# Side-chain preferences of a minibinder for a Zymomonas response regulator

The target is a response regulator receiver protein from Zymomonas. Its site combines the exposed face of a helix near the N-terminus with two loops and the beginning of the last helix, offering hydrophobic side chains bordered by charged ones.

Target sequence: MASRILIVEDNELNLKLFCDLLRAHHFDVEPVRDGRGMIARAHSFMPDLIIMDIQLPHISGLELIGQIRKTKELCHIPIMAVTAYAAPEDEQKIRQAGATGYIAKPISVVRFLEAVKTLI

Starting minibinder, 72 residues: MSEEERRFARERLEQLEEEFEENQALLKIIERKVREEDDPETKETFETVEEFLKEQREMFERQIEKYRRRLQ

In silico complex, binder last:
């Protein structure tokens, strides 16, 4: 059975790229553009990995990571954060919220795929 | 700038430069695939990758310049 990846990303180009790339590598991908509904989507999809853009409209990806970690059925799922901020204190905040891995923008396609395969 | 901040900036710049070169190598390959692909769905996928890599190129260029200036 294919590993299941839920992606939370509001940018249309990024989301299409990530979906196309991961599906070409035989992952089952659930795209979510609106972070406000992602917990319900995670319950119905039960992903093996969540890819979370930290900078989302209306709700922070950090807040969503915290919510996932407080949800018994989801709290074990690895989370790869994608962020515009690369400073060490930003990485610390992301890990303290519960992220398992971290990628800073600009995104290397090669490094993105390597990180997914490492965390799943 | 503190010594710790300078160390971070140097390490970040090296990482950015390496990833930029990877991005440009892949962009060259993808540009060729876009030109050579006859299947419309496959061609559209390559065009999405091409557009993404071009956006990343611009972000890499800005970030590399930022850190080079910081380290002057």
């Amino acid at each position: 059975m294919a590993s299941r990846i839920l992606i939370v990303e509001d940018n249309e180009l990024n989301l299409k790229l990530f979906c196309d790339l991961l599906r070409a590598h035989h992952f089952d991908v659930e795209p979510v553009r609106d972070g406000r509904g992602m917990i319900a989507r995670a319950h119905s999809f039960m992903p093996d990995l969540i890819i979370m853009d930290i900078q989302l409209p209306h709700i922070s990806g950090l807040e969503l990571i915290g919510q996932i970690r407080k949800t018994k059925e989801l709290c074990h799922i690895p989370i790869m954060a994608v962020t515009a901020y690369a400073a060490p204190e930003d990485e610390q905040k992301i890990r303290q919220a519960g992220a398992t891995g971290y990628i800073a923008k600009p995104i290397s396609v090669v490094r993105f795929l390597e990180a997914v395969k490492t965390l799943i | 700038m503190s010594e710790e901040e300078r160390r971070f900036a140097r390490e970040r710049l090296e990482q950015l430069e390496e990833e930029f070169e990877e991005n440009q190598a892949l962009l060259k390959i993808i540009e060729r695939k876009v030109r050579e692909e006859d299947d419309p769905e496959t061609k559209e996928t390559f065009e999405t990758v091409e557009e993404f890599l071009k956006e990343q190129r611009e972000m890499f260029e800005r970030q590399i310049e930022k850190y080079r200036r910081r380290l002057q």

All structures and binding outcomes described here are computed predictions, and none has been measured.

The starting binder engages the site with two helices. From the second, Phe52 lies against target Leu13, Leu17, Ile107 and Val109, while Gln56 hydrogen-bonds to the backbone of target Ile107. Binder Leu16, Met59, Phe60 and Gln63 gather around target Pro106, and Glu18, Glu19 and Glu22 of the binder's first helix form salt bridges with target Arg111. Each candidate makes several replacements in the current lead, the best binder so far, which is initially this design.

## The Pro106 loop and its surroundings

According to the prediction, F8V+L26W+E51W+M59V makes the binder far worse at holding the target. The original side chains meet target Pro88, Val109, Leu13 and Pro106, respectively. The candidate cannot be placed reliably, so its contacts are unknown. Shortening two side chains while greatly enlarging two others plausibly spoils the fit.

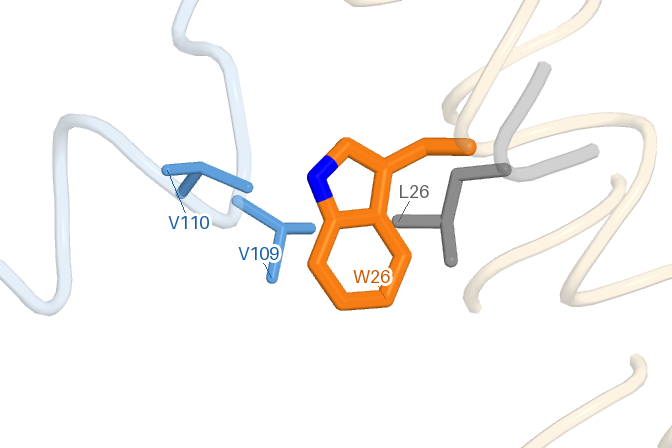
L26W is shown near target Val109 and Val110, with the old side chain gray, the new one orange and target residues blue. Dashes in these pictures mark polar contacts in a single prediction; the text follows the consensus of the predictions, so the two can differ.

If the binder is given R12A+L16T+E19D+F60L, it will likely bind the target far worse. In the lead, Arg12 hydrogen-bonds to the backbone of target Lys105, Glu19 pairs with target Arg111, and Leu16 and Phe60 flank target Pro106. No dependable pose emerges, but alanine cannot supply that hydrogen bond, and the smaller residues may leave the proline poorly covered.

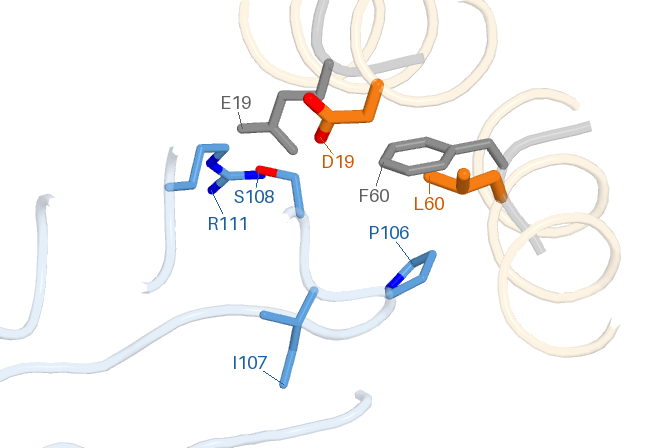
E19D and F60L appear beside target Pro106, Ile107, Ser108 and Arg111.

## The Leu17 helix and the hydrophobic centre

The R12K+E22D+T48Y+F60M mutant is predicted to bind less avidly than the current lead. Binder Tyr48 extends beyond threonine's contact with target Lys16, reaching Leu17 and hydrogen-bonding to Asp20, and Met60 stays on target Pro106. However, binder Lys12 loses the backbone bond to target Lys105, and Asp22 loses the links to target Ser108 and Arg111. These polar losses may outweigh the tyrosine's additions.

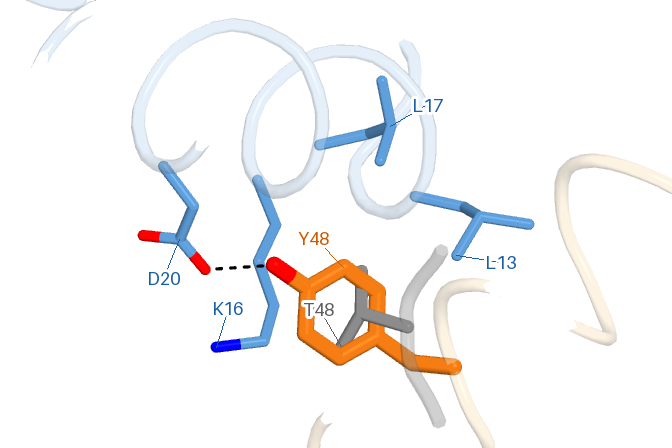
T48Y is drawn with target Leu13, Lys16, Leu17 and Asp20.

With F8E+T45K+V49F+F52W, binding is expected to increase relative to the current lead. Binder Trp52 keeps the hydrophobic partners of phenylalanine and adds a hydrogen bond to target Asn14, which its indole nitrogen makes possible. Phe49 spans target Leu17 and Val109, where valine reaches only the former, and Lys45 lies closer against target Asp20 than threonine does. Binder Glu44 also gains a salt bridge to target Lys16.

Together these gains appear to offset the weaker contact of binder Glu8 with target Pro88 and the loss of the bridges from binder Glu18 and Glu22 to target Arg111. This candidate becomes the current lead, carrying all four replacements forward.

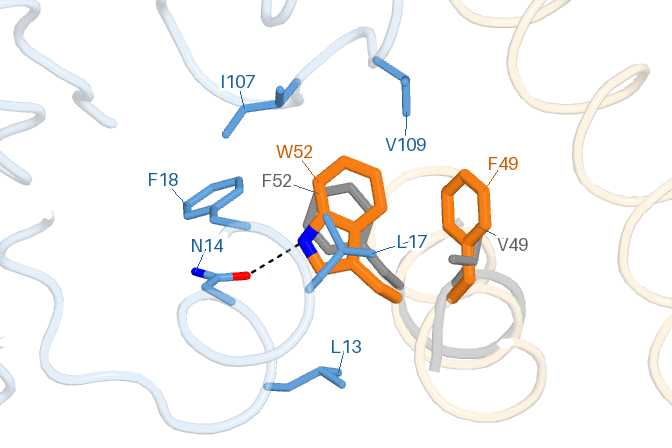
F52W and V49F are shown among target Leu13, Asn14, Leu17, Phe18, Ile107 and Val109.

The prediction for E8D+E22R+T48A+F60M is a much poorer hold on the target. The lead's Glu22 hydrogen-bonds to target Ser108 and the Val110 backbone, and its Thr48 rests against target Lys16. The new arrangement is uncertain, although arginine cannot accept hydrogen bonds as glutamate does and might be repelled by target Arg111.

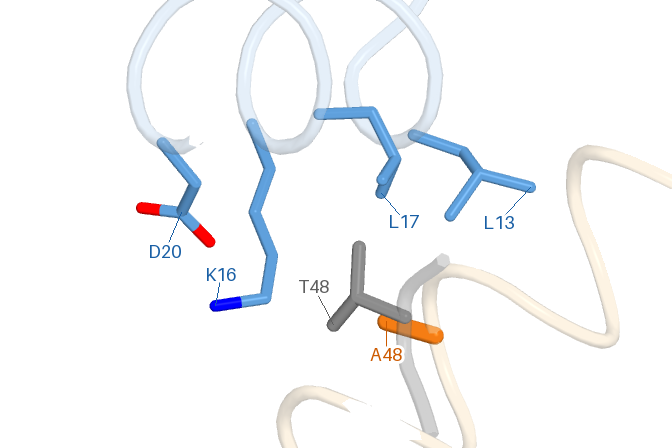
T48A appears opposite target Leu13, Lys16, Leu17 and Asp20.

## Around target Ser108

Given E31A+E55Q+F60Y+R62E, the binder is expected to bind about as before, and the lead stands. Binder Tyr60 retains the ring contact with target Pro106 and adds a hydrogen bond to the Ser108 backbone, whereas Gln55 sits more loosely on target Leu13 than glutamate does. Binder positions 31 and 62 make no lasting contact in either form. The changes may cancel, or each may matter little.

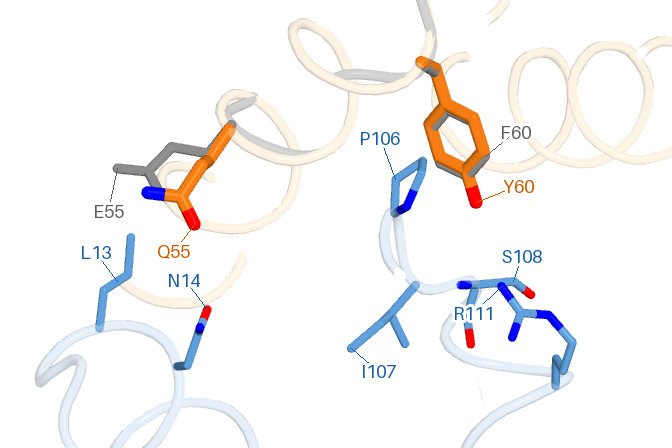
F60Y and E55Q are drawn with target Leu13, Asn14, Pro106 and Ser108.

The E8R+E22D+K45N+F60Y mutant should, as modelled, bind less avidly than the current lead. Binder Tyr60 again bonds to target Ser108, and Arg8 makes fuller contact with target Pro88. Yet the shorter Asp22 gives up target Ser108 and Val110, Asn45 trades target Asp20 for a hydrogen bond to Lys16, and binder Glu44 loses its salt bridge. Lost polar contacts again offer a reasonable explanation.

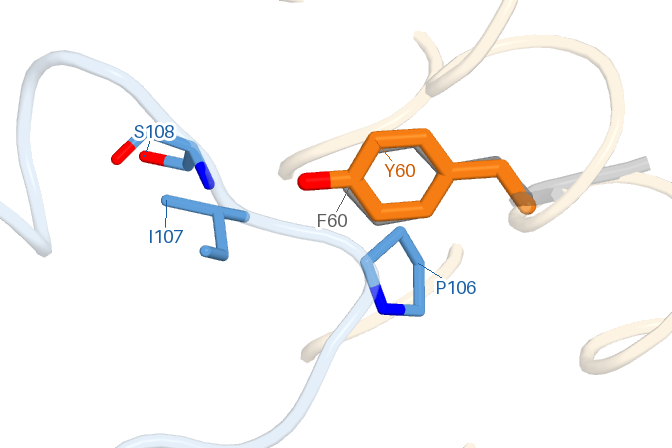
F60Y is shown beside target Pro106, Ile107 and Ser108.

Once E22F+L26F+K45F+F60Y is introduced, binding is expected to fall sharply. Binder Phe26 and Phe45 keep their predecessors' partners, target Val109 and Asp20, and Trp52 gains target Phe18. But binder Phe22 forfeits glutamate's hydrogen bonds, Glu19 leaves target Ser108, and Tyr60 meets target Pro106 without the extra backbone bond. Aromatic bulk seems a poor exchange for contacts around the serine.

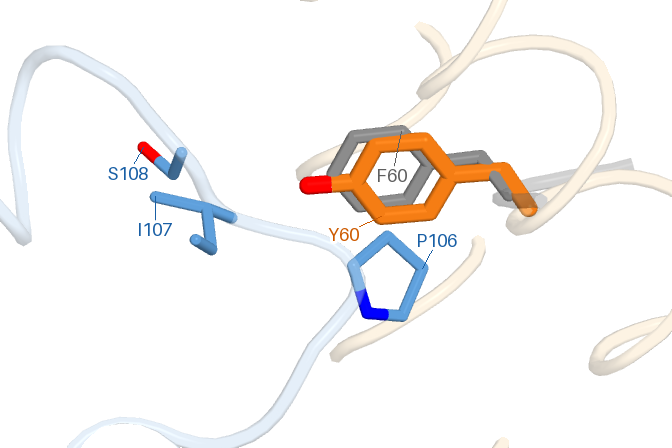
Target Pro106, Ile107 and Ser108 are drawn around F60Y.

## Between target Leu17 and Val109

According to the prediction, E8M+L26G+F49D+L53I greatly weakens the binder's hold. The lead's Leu26 and Phe49 cover target Val109, with marginal help from Leu53, and Phe49 also meets target Leu17. Without a trustworthy pose the cause is conjectural: glycine removes a side chain and tends to destabilize helices, while aspartate would bring charge to a nonpolar patch.

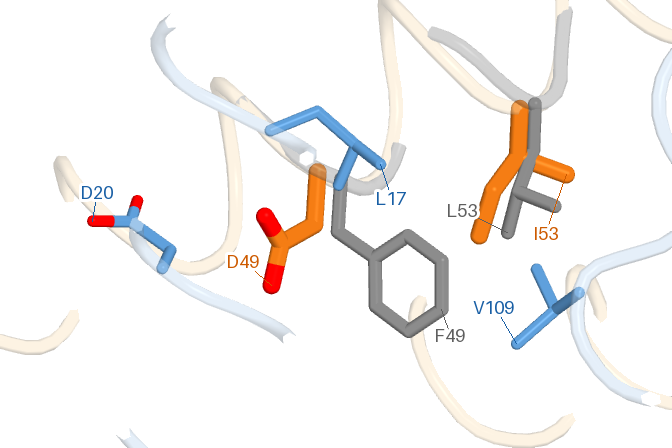
F49D and L53I, superimposed on the earlier design's pose, appear with target Leu17, Asp20 and Val109.

If the binder receives E8W+P40E+K45T+W52F, its predicted binding hardly changes, so the lead is retained. Binder Trp8 spreads over target Ala86, Ala87 and Pro88, where glutamate only grazes the proline. Phe52 contacts target Leu17, Phe18 and Ile107 but lacks tryptophan's contacts with Leu13, Asn14 and Val109. Binder Thr45 stays on target Asp20, Glu44 loses its bridge, and position 40 remains off the interface. Gains and losses may roughly balance.

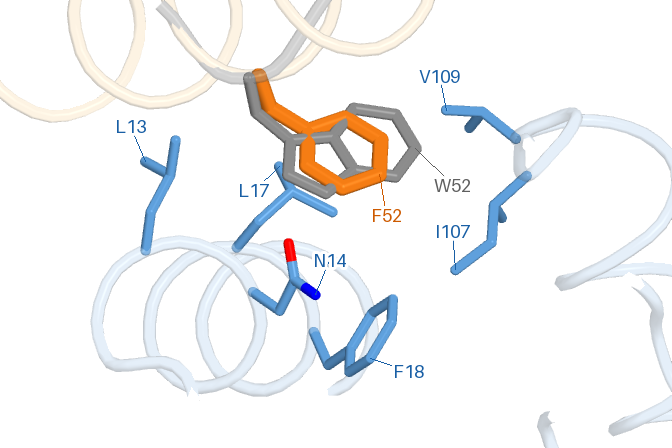
W52F is shown among target Leu13, Asn14, Leu17, Phe18, Ile107 and Val109.

The E22S+T48N+F60N+Q63R mutant is predicted to bind far less avidly than the current lead. Its position on the target is unresolved. Binder Asn60 would replace the ring on target Pro106 with a small polar group, and Ser22 may be too short to reach target Ser108 and Val110. The other replacements alter binder contacts with target Lys16 and, marginally, Pro106.

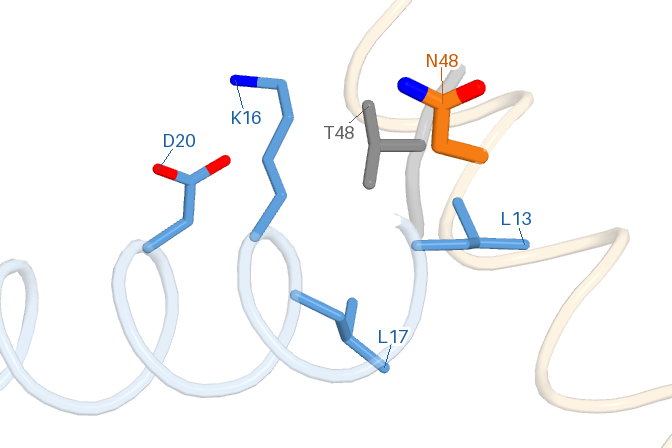
T48N is drawn with target Leu13, Lys16, Leu17 and Asp20.

With E22Q+T48W+W52L+M59F, binding is expected to decrease steeply. The lead's Trp52 spans the hydrophobic centre, while Thr48 and Met59 meet target Lys16 and Pro106. The candidate has no reliable placement, but leucine may underfill the centre while larger rings crowd either side.

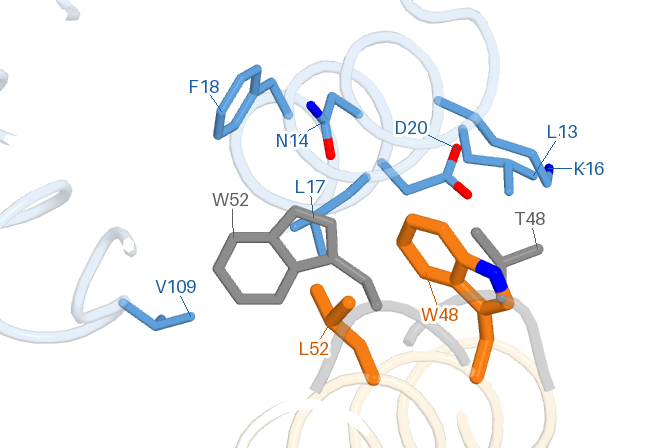
W52L and T48W appear near target Leu13, Asn14, Lys16, Leu17, Phe18 and Asp20.

According to the prediction, E8H+E19D+F49A+W52F makes the binder better at holding the target. Binder Phe52 loses tryptophan's hydrogen bond but keeps all its partners and adds target Phe18. Ala49 relinquishes target Val109 and only brushes Leu17. Binder His8 rests more fully on target Pro88, Asp19 preserves the Ser108 contact and Arg111 salt bridge on the target, and binder Gln63 closes onto target Pro106.

Binder Phe52 reaches more of the centre here than it does beside Phe49, suggesting that a smaller neighbour lets the ring settle, although no candidate isolates this effect. All four replacements pass into the new current lead.

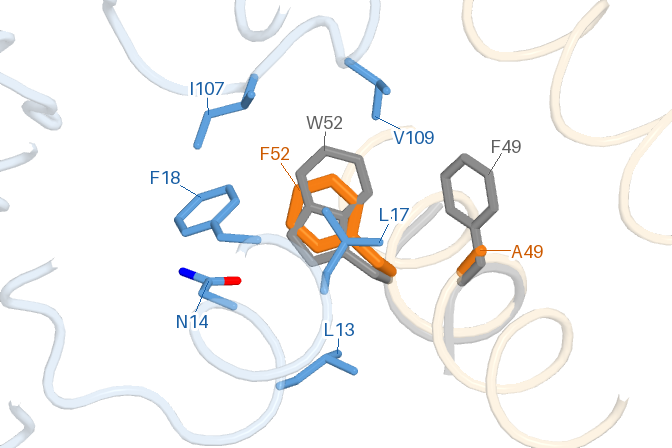
W52F and F49A are drawn with target Leu13, Asn14, Leu17, Phe18, Ile107 and Val109.

## Target Ile107 and the charged margins

Given L16F+F52Q+Q56E+F60M, the binder is expected to bind far worse. No credible pose is available to show why. Binder Gln52 would put a polar group in the hydrophobic centre, and Glu56 lacks the amide hydrogens that Gln56 may donate to the backbone of target Ile107. The other two replacements could disturb the covering of target Pro106.

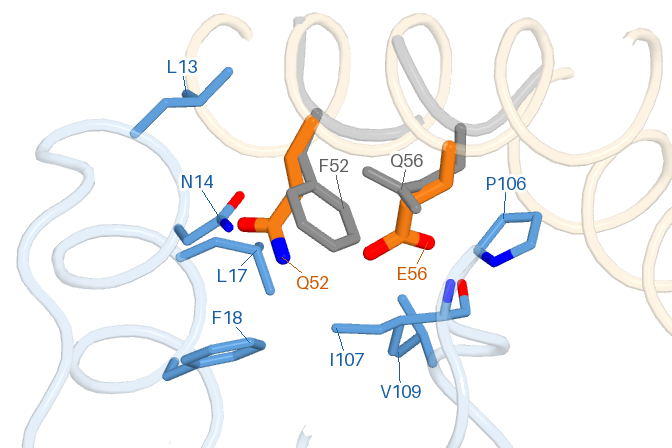
F52Q and Q56E, superimposed on the earlier design's pose, appear with target Leu17, Phe18, Pro106 and Ile107.

The E44W+K45H+F60M+Y67Q mutant is computed to bind about as well as the current lead, which is kept. Binder Trp44 exchanges the salt bridge with target Lys16 for packing and removes a negative charge near target Asp20, while His45 hydrogen-bonds to both. Met60 keeps target Pro106 but loses Ile107, and Gln67 drops a faint contact with target Ala86. Elsewhere, binder Met59 gains target Lys105 as binder Leu26 and Gln63 lose their contacts. These exchanges apparently even out.

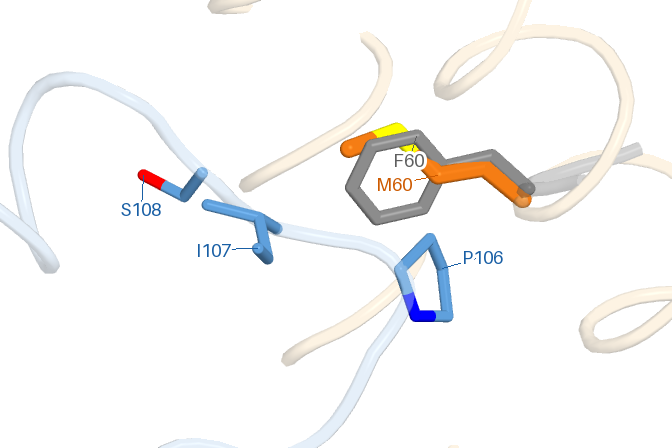
F60M is shown beside target Pro106, Ile107 and Ser108.

Once Q15D+L26D+F52V+Q56W is introduced, binding is expected to decrease. Binder Val52 retains only target Leu13 and Leu17. Trp56 takes over target Phe18 and Ile107 and hydrogen-bonds to Asn14, but gives up glutamine's backbone bond, and Asp26 scarcely reaches target Val109. New salt bridges from binder Asp15 and Glu18 to target Arg111 seem insufficient compensation.

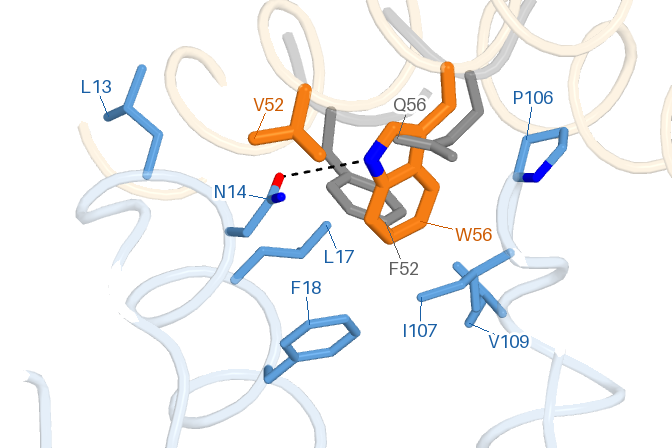
F52V and Q56W are drawn among target Leu13, Asn14, Leu17, Phe18 and Ile107.

## The interface as a whole

The best design is the lead produced by E8H+E19D+F49A+W52F, and its predicted binding is far better than that of the starting binder. Its net replacements are F8H+E19D+T45K+V49A, position 52 having returned to phenylalanine.

Final sequence: MSEEERRHARERLEQLEEDFEENQALLKIIERKVREEDDPETKEKFETAEEFLKEQREMFERQIEKYRRRLQ

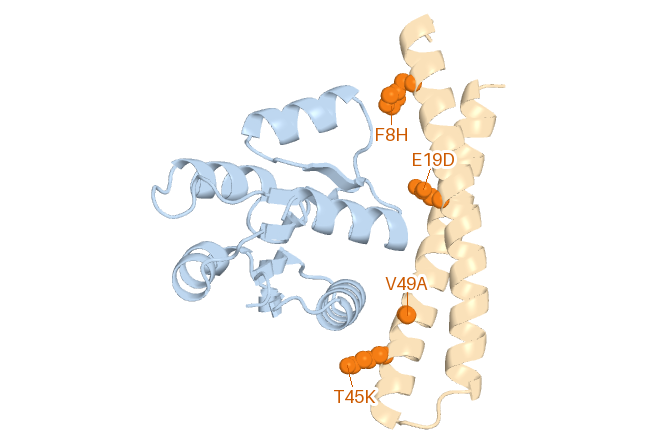
The final complex shows the target in pale blue and the binder in pale orange, with side chains that differ from the start as orange spheres.

Because replacements arrive in groups, preferences at single positions remain inferences. The predictions favor an aromatic residue at binder position 52, seated among target Leu13, Leu17, Phe18, Ile107 and Val109. Phenylalanine beside Ala49 fares best, and tryptophan beside Phe49 also serves. They likewise favor binder Gln56 on the target's Ile107 backbone, Leu26 on target Val109, and Leu16, Met59 and Phe60 around target Pro106, with tyrosine or methionine tolerated at position 60 in some combinations.

At the margins, the favored binder keeps Arg12 on the target's Lys105 backbone and an acid at position 19 opposite target Arg111, while positions 8, 44 and 45 accept varied chemistry. Binder Glu22 merits keeping, since every candidate replacing it fares worse, although it is not among the final design's principal contacts. The predictions disfavor combinations that shrink position 52 to a nonaromatic residue, put acids at positions 26 or 49, or acquire peripheral contacts at the expense of hydrogen bonds to the target's Lys105–Ser108 loop.